Designing a minibinder against a Salinivibrio DUF6475 protein

The target was a DUF6475 domain-containing protein from Salinivibrio.

Target sequence: MTNNDRKQFATELTDVLAVYGREASKGVLRVYWEALKHYDLSAVTEALSRHTQNPDNGQFAPKPADLIKLMGGTSNDRALIAWAKVSRAIGAVGGHSSIVFDDALIHAVIHEMGGWPAICRYPESELKFVAREFENRYRTYLFHRPQNYPPKLVGIAEMGNVQAGFPIDPPLTVGKTDACRLVFKGGFEKRSAPTALANTCKLISGGSHAA

Starting minibinder, 69 residues: SIIDQLTEEEKQIIVEVFKKNFGQRDPEGALETAAKNALKHFPVLYKVFSKTPEGLKVFEKLVKLKKEQ

The predicted pose of the binder on its target:
């Protein structure tokens, strides 16, 4: 969280504690802030909501440790889903084509791991270890948003075409088309507010259409 | 279709080229990608198919069939 999140964080935490009959003094809010400030506000807000909906632990006011544990469990599930999406795309598409996922964190992680063709070239026997590395990096980004990420994951065909002076085809999309479009537009920009650049959206429409 | 004009041996060569060079394990996806992109992605496909005489022959057939379409 940033200092701009303090007011919203204090309001949401005060409201949740009030459900449990607890007052949120300045001192209490500061203790929660110091424990949770390294997480994004959206992650903390989701953890608060999940805690209040939990039929067992939700009968007690959420301690900072309860929220941290919930964020850990949620991040594991999201990392597994993200890897399943990537793993399916490796097999179905491979490193030949350029690709855009509907999740900017997938782009950031794959970029750190050496790019799309490199991830696709791992032998099947090594994919278990690649998945573990991917999931670890993905979980880190859930709490510490990357400053930037590549707008598309460049495939070998695009690299070869650029070098030889051939035209560049639109990338393939994986996931929801509208989300892929937002991910493509938000590449190499600040992640706090997605900004639509008016002229690039049609590059990813149709996804697999290589007319 | 271009795929229907390939022998099973030619299809297997395409599938193995895509698996080895790009990690693509879906046979039908590899065949579709090769048939669609033989001309558009000539630089990379020529390079990976030309690693063997059999691969080059299959790629030249793909290019010919794509030009006839």
């Amino acid at each position: 969280m940033t200092n701009n999140d303090r007011k919203q964080f204090a309001t949401e935490l005060t409201d949740v504690l009030a459900v449990y009959g607890r007052e949120a003094s300045k001192g209490v809010l500061r203790v929660y802030w110091e424990a949770l400030k390294h997480y994004d506000l959206s992650a903390v807000t989701e953890a608060l909501s999940r805690h209040t909906q939990n039929p067992d632990n939700g009968q007690f006011a959420p301690k900072p440790a309860d929220l941290i544990k919930l964020m850990g469990g949620t991040s594991n599930d999201r990392a597994l889903i993200a890897w399943a999406k990537v793993s399916r795309a490796i097999g179905a598409v491979g490193g030949h084509s350029s690709i855009v996922f509907d999740d900017a964190l997938i782009h950031a992680v794959i970029h750190e791991m050496g790019g799309w063709p490199a991830i696709c070239r791992y032998p099947e026997s090594e994919l278990k270890f690649v998945a573990r590395e991917f999931e670890n990096r993905y979980r880190t980004y859930l709490f510490h948003r990357p400053q930037n990420y590549p707008p598309k994951l460049v495939g070998i065909a695009e690299m070869g075409n650029v070098q030889a002076g051939f035209p560049i085809d639109p990338p393939l999309t994986v996931g929801k088309t509208d989300a892929c479009r937002l991910v493509f537009k938000g590449g190499f920009e600040k992640r706090s507010a997605p900004t639509a650049l008016a002229n690039t959206c049609k590059l990813i429409s149709g996804g697999s259409h290589a007319a | 279709s271009i795929i229907d004009q390939l022998t099973e041996e030619e299809k297997q060569i395409i599938v193995e080229v895509f698996k080895k060079n790009f990690g693509q394990r879906d046979p039908e996806g590899a065949l579709e990608t090769a048939a669609k992109n033989a001309l558009k992605h000539f630089p990379v496909l020529y390079k990976v198919f030309s690693k063997t005489p059999e691969g080059l022959k299959v790629f030249e057939k793909l290019v010919k069939l794509k030009k006839e379409q």

The site centred on a target loop carrying Gly95 and His96. It also took in a helical stretch from Ile90 to Val93, the acidic Glu124, and a patch formed by Ile156, Ala157, Gly160, Asn161, Ala164, Phe166 and Asp169. All structures and outcomes described here were predictions from a structural model, plausible but never verified by measurement.

1. If His41Glu were engineered into this binder, the target was predicted to find it a far looser partner. In a binder loop, His41 had hydrogen-bonded to target His96 and Asp169 and rested against His96 and Ala157. Glutamate kept no stable contact, probably because a carboxylate could not donate hydrogen bonds and was repelled by Asp169. Histidine stayed.

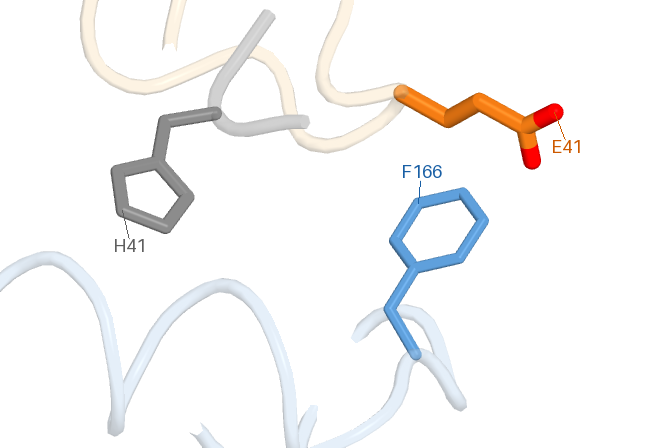
His41Glu with target Phe166, the old binder laid onto the new pose, showing the old side chain in gray, the new in orange and the target in blue. In every panel, a dashed line is a polar contact in that particular model; the text follows the consensus of the predictions, so the two can differ.

2. The thing to know about Pro43Arg was that it greatly weakened the modelled interaction. Pro43, in the binder's third helix, had nestled against target Gly160, Asn161, Ala164 and Phe166, whereas arginine only grazed the last two. Binder Lys40 also lost its backbone hydrogen bond to target Asn161. This largely nonpolar patch seemed to suit a compact ring better than a long, charged chain, and proline was retained.

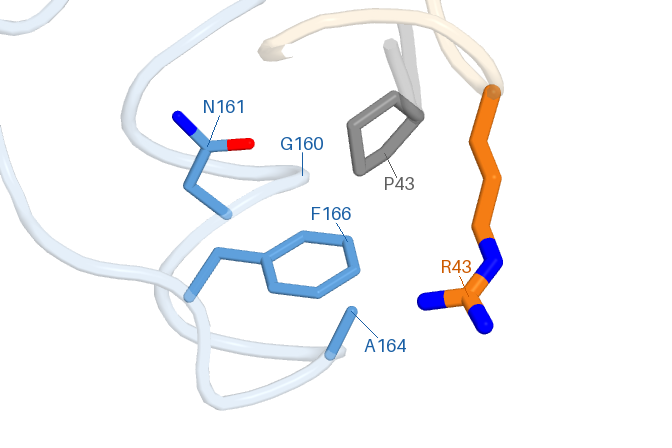
Pro43Arg with target Gly160, Asn161, Ala164 and Phe166.

3. Prediction placed Phe22Gln far below the best design so far. Phe22, in the binder's first helix, had lain against target Gly95, His96 and Ile156, with a main-chain hydrogen bond to Gly95. The mutant could not be positioned reliably on the target, so lost aromatic packing was only a possible explanation. It was discarded.

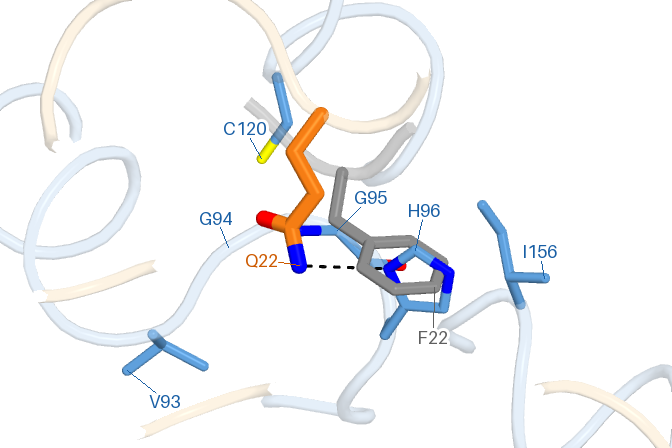
Phe22Gln with target Val93 to His96, Cys120 and Ile156.

4. Arg25Tyr was classified as strongly reducing the predicted affinity. From a binder loop, Arg25 had formed a salt bridge with target Glu124 and hydrogen bonds to the backbones of Gly91 and Tyr122. Tyrosine merely brushed target Ile90 and Gly91. A neutral ring presumably could not replace arginine's positive charge and flexible reach, and arginine stayed.

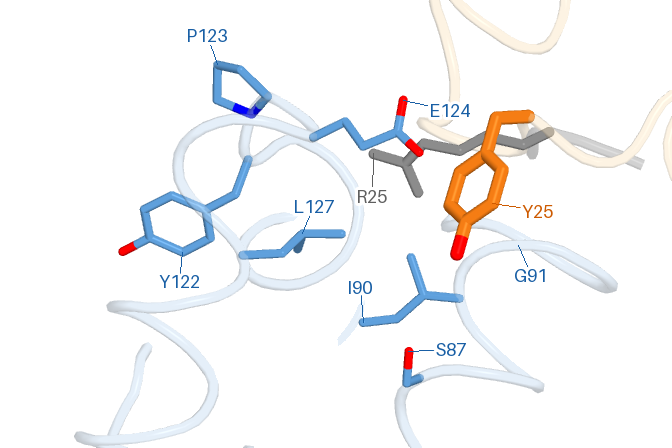
Arg25Tyr with target residues including Ile90, Gly91, Tyr122 and Glu124.

5. Relative to the best design so far, Phe18Ile greatly weakened the computed association. Phe18, in the binder's first helix, had leaned on target His96, but isoleucine found no lasting contact. Binder Lys40, Phe42 and Pro43 lost contacts too. A shorter side chain, branched close to the backbone, perhaps could not reach the histidine. The replacement was dropped.

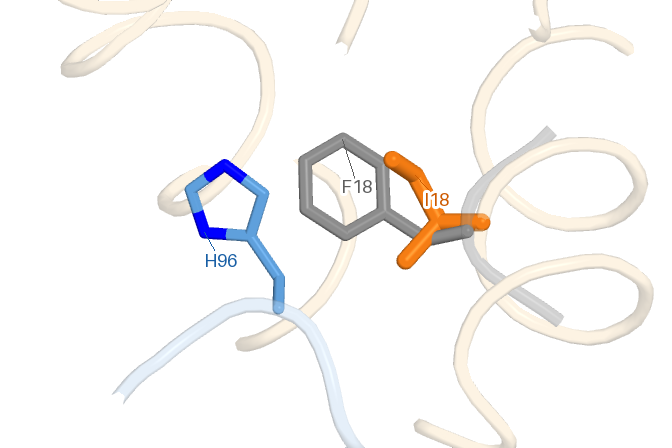
Phe18Ile with target His96.

6. With Phe42Tyr, the binder was predicted to hold the target less firmly. Phe42, in the binder's third helix, had sat against target Phe166. Tyrosine scarcely met that ring, and binder Pro43 lost contact with target Gly160. The added hydroxyl may have been awkward in a nonpolar pairing, and the starting design remained in place.

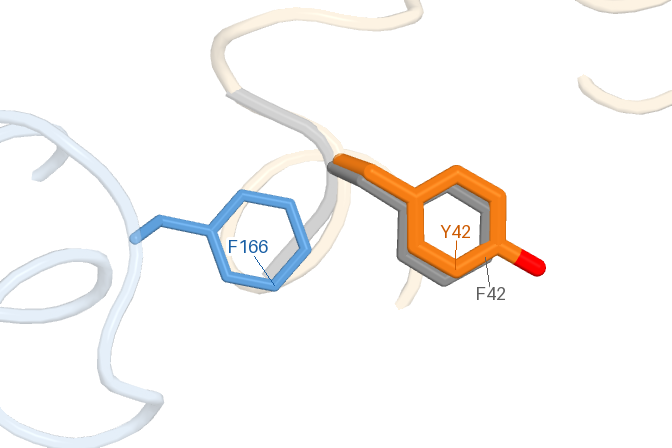
Phe42Tyr with target Phe166.

7. If Phe18Gln were built in, the target was expected to find the binder a tighter partner. Glutamine only skimmed target His96, where phenylalanine had packed, and the gains appeared in the binder's nearby loop. Its Gln24 gained a hydrogen bond to the backbone of target Val93, and its Asp26 settled against target Gly91 and Ala92. Removing the bulky ring may have let that loop sit closer. This mutant became the best design so far.

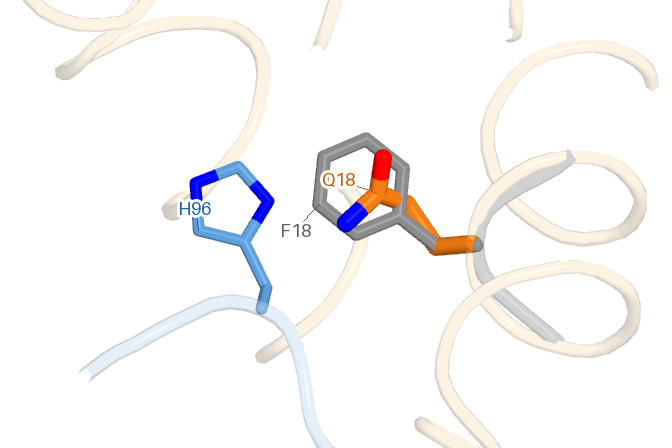
Phe18Gln with target His96.

8. The main point about Phe22Leu was that it sharply weakened the predicted interaction. Leucine kept contact with target His96 but lost Gly95 and Ile156, and the binder shifted on the site. The salt bridge from binder Arg25 to target Glu124 also broke. Hydrophobicity alone apparently could not stand in for a broad, flat ring, and phenylalanine stayed.

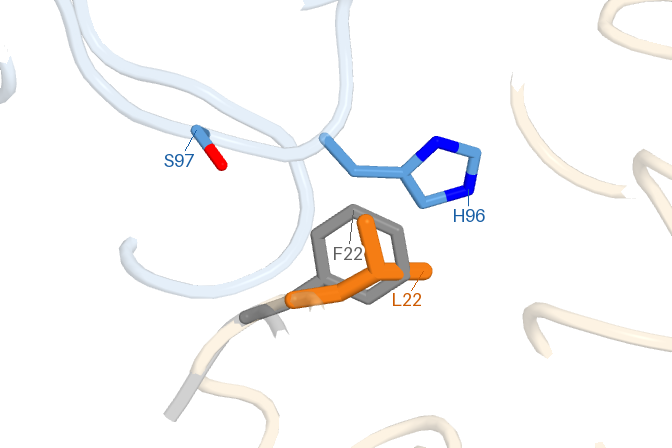
Phe22Leu with target His96 and Ser97, the old binder laid onto the new pose.

9. Modelling put Asp26Asn far below the best design so far. This binder loop residue kept its main-chain hydrogen bond to target Gly91 but no longer lay snugly against Gly91 and Ala92. Its neighbour Arg25 lost the salt bridge to target Glu124. Since asparagine and aspartate were similar in size, the negative charge may have helped to organize the loop. Aspartate was kept.

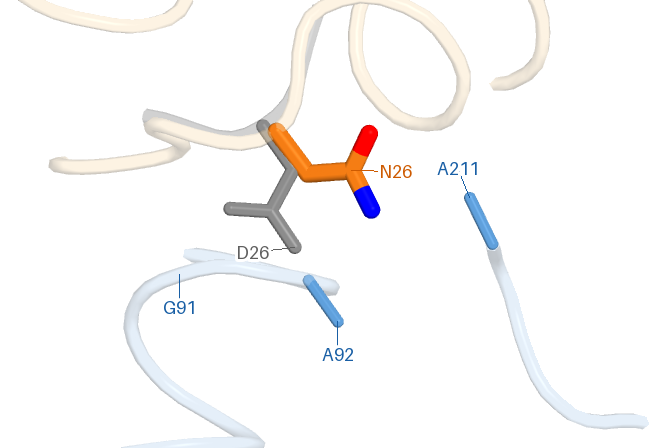
Asp26Asn with target Gly91, Ala92 and Ala211.

10. Phe22Tyr fell, by prediction, into the strongly affinity-reducing class. Tyrosine preserved phenylalanine's contacts and added target Gly94, so the local contacts did not explain the result. Elsewhere, binder Lys40 lost its backbone hydrogen bond to target Asn161, and binder Val44 parted from target Ile156. Accommodating the hydroxyl may have disturbed that side of the interface. It was not adopted.

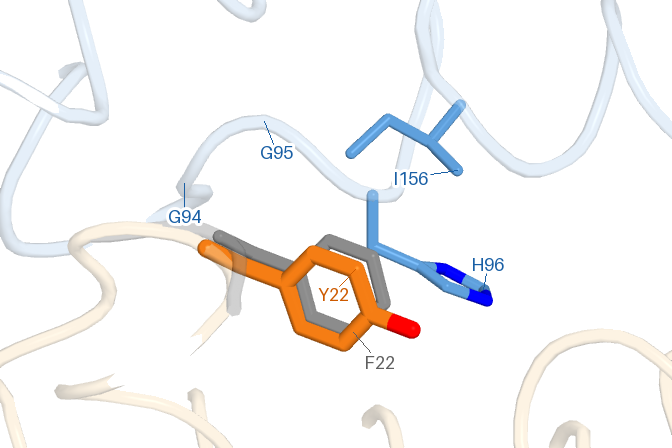
Phe22Tyr with target Gly94, Gly95, His96 and Ile156.

11. Compared with the best design so far, Gln18Arg severely weakened the modelled association. Arginine made only glancing contact with target Val93 and His96, and the contacts that binder Gln24 and Asp26 had gained with glutamine disappeared. A larger, charged side chain possibly undid the loop's closer fit. Glutamine was retained.

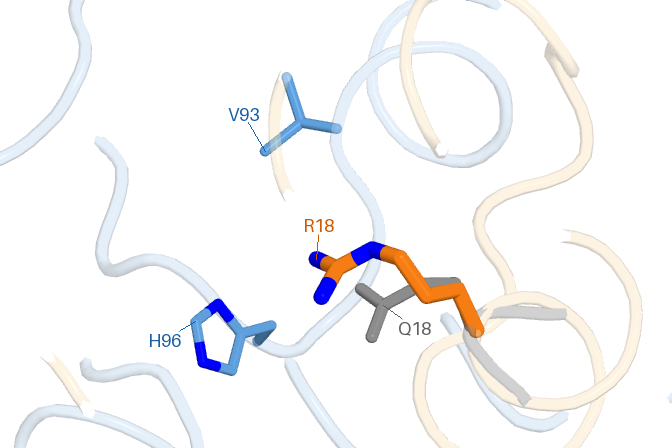
Gln18Arg with target Val93 and His96.

12. With Leu45Met, the binder was computed to hold the target more firmly. From the binder's third helix, both side chains rested on target His96. Binder Gln18 now hydrogen-bonded to that histidine, although binder Lys40 lost a salt bridge to target Asp169. Flexible, unbranched methionine may have allowed a better fit around His96. It was carried forward alongside Gln18.

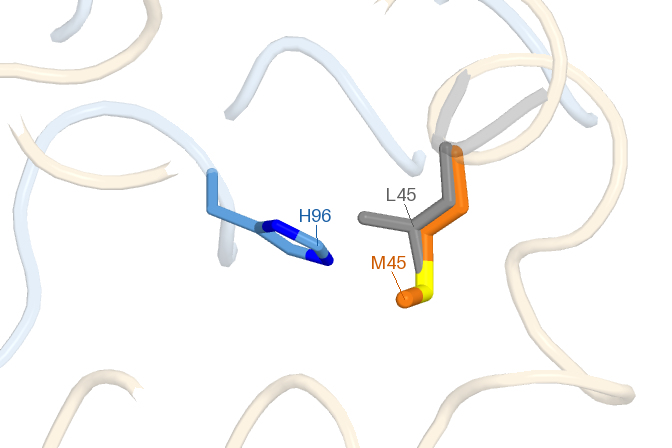
Leu45Met with target His96.

13. If Phe22Ser were introduced, the target was predicted to find the binder a much looser partner. Serine kept the packing and main-chain hydrogen bond with target Gly95 but lost His96 and Ile156, probably being too small to span them. Binder Gln18 also lost its bond to His96. The replacement was rejected.

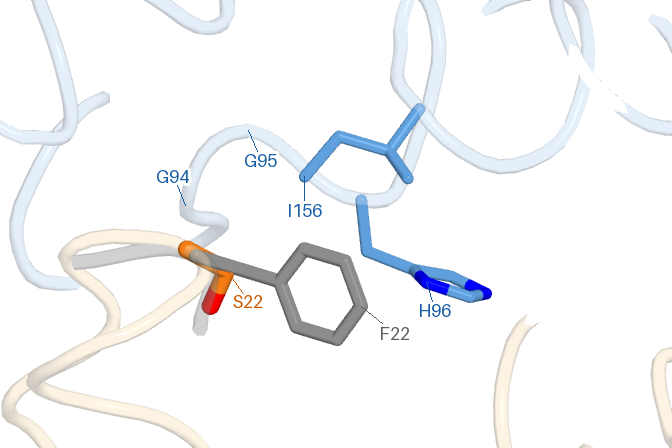
Phe22Ser with target Gly94, Gly95, His96 and Ile156.

14. The thing to note about Phe22Tyr, now tried with Met45 present, was that it greatly weakened the predicted interaction. Tyrosine again added target Gly94, and binder Lys40 regained its salt bridge to target Asp169. However, binder Gln18 and Lys40 lost their hydrogen bonds to target His96 and Asn161, respectively, and binder Phe42 left target Phe166. These losses apparently outweighed the gains, and phenylalanine stayed.

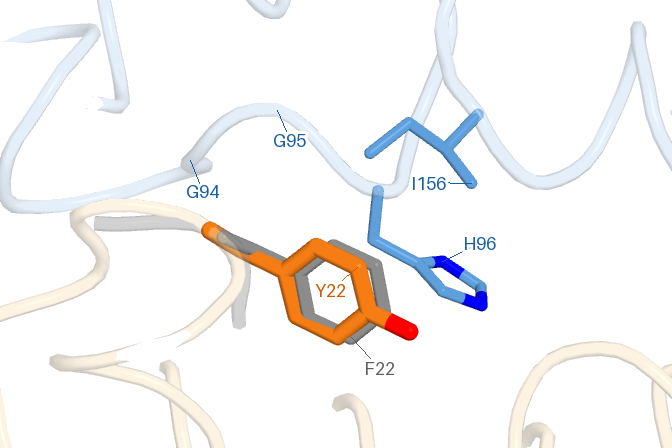
Phe22Tyr with target Gly94, Gly95, His96 and Ile156.

15. Computation placed Lys40Val far below the best design so far. In a binder loop, Lys40 had lain against target Asp169 and hydrogen-bonded through its backbone to Asn161. Valine hardly reached either, and binder Gln18 and His41 both lost hydrogen bonds to target His96. A short, branched, uncharged residue may have reshaped the loop. Lysine was kept.

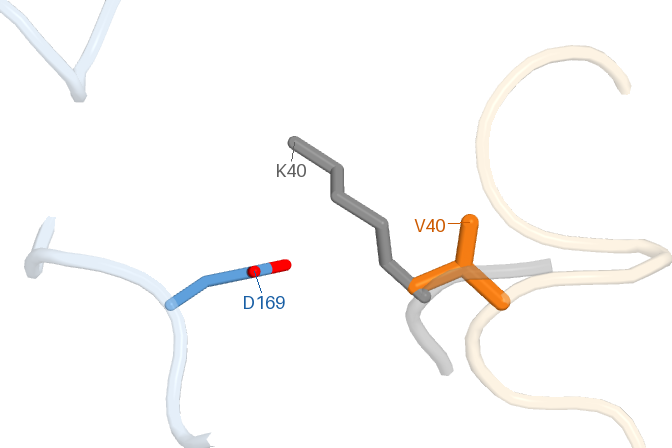
Lys40Val with target Asp169.

The best design overall was Phe18Gln/Leu45Met, which had a confidently modelled interface and was predicted to bind better than the start.

Final sequence: SIIDQLTEEEKQIIVEVQKKNFGQRDPEGALETAAKNALKHFPVMYKVFSKTPEGLKVFEKLVKLKKEQ

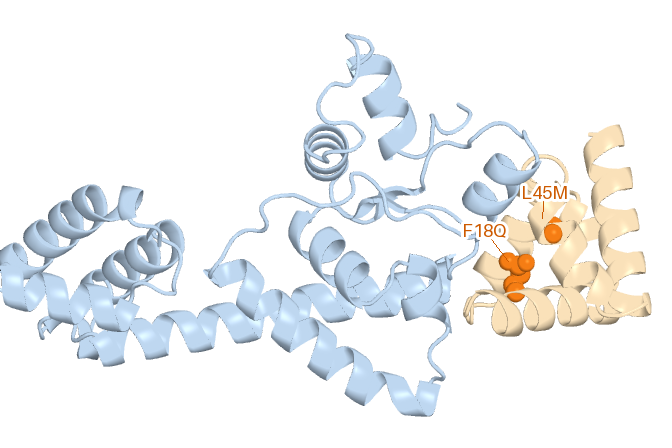
The final complex, with the target in pale blue, the binder in pale orange and the Phe18Gln/Leu45Met side chains as orange spheres.

The predictions favored a binder that surrounded target His96 with phenylalanine at position 22, hydrogen-bonding histidine at 41, neutral glutamine at 18 and flexible methionine at 45. They also favored a loop in which Gln24, Arg25 and Asp26 bonded to the target backbone from Gly91 to Val93, with the arginine's charge meeting target Glu124. Along the target's Ile156 to Asp169 patch, the preferred binder offered a long, positive Lys40, aromatic Phe42 and compact Pro43, beside a nonpolar Val44 that was never varied.

The predictions disfavored smaller or more polar residues at binder position 22, an added hydroxyl at 42, isoleucine or arginine at 18, glutamate at 41, arginine at 43, and the uncharged replacements tried at 25, 26 and 40.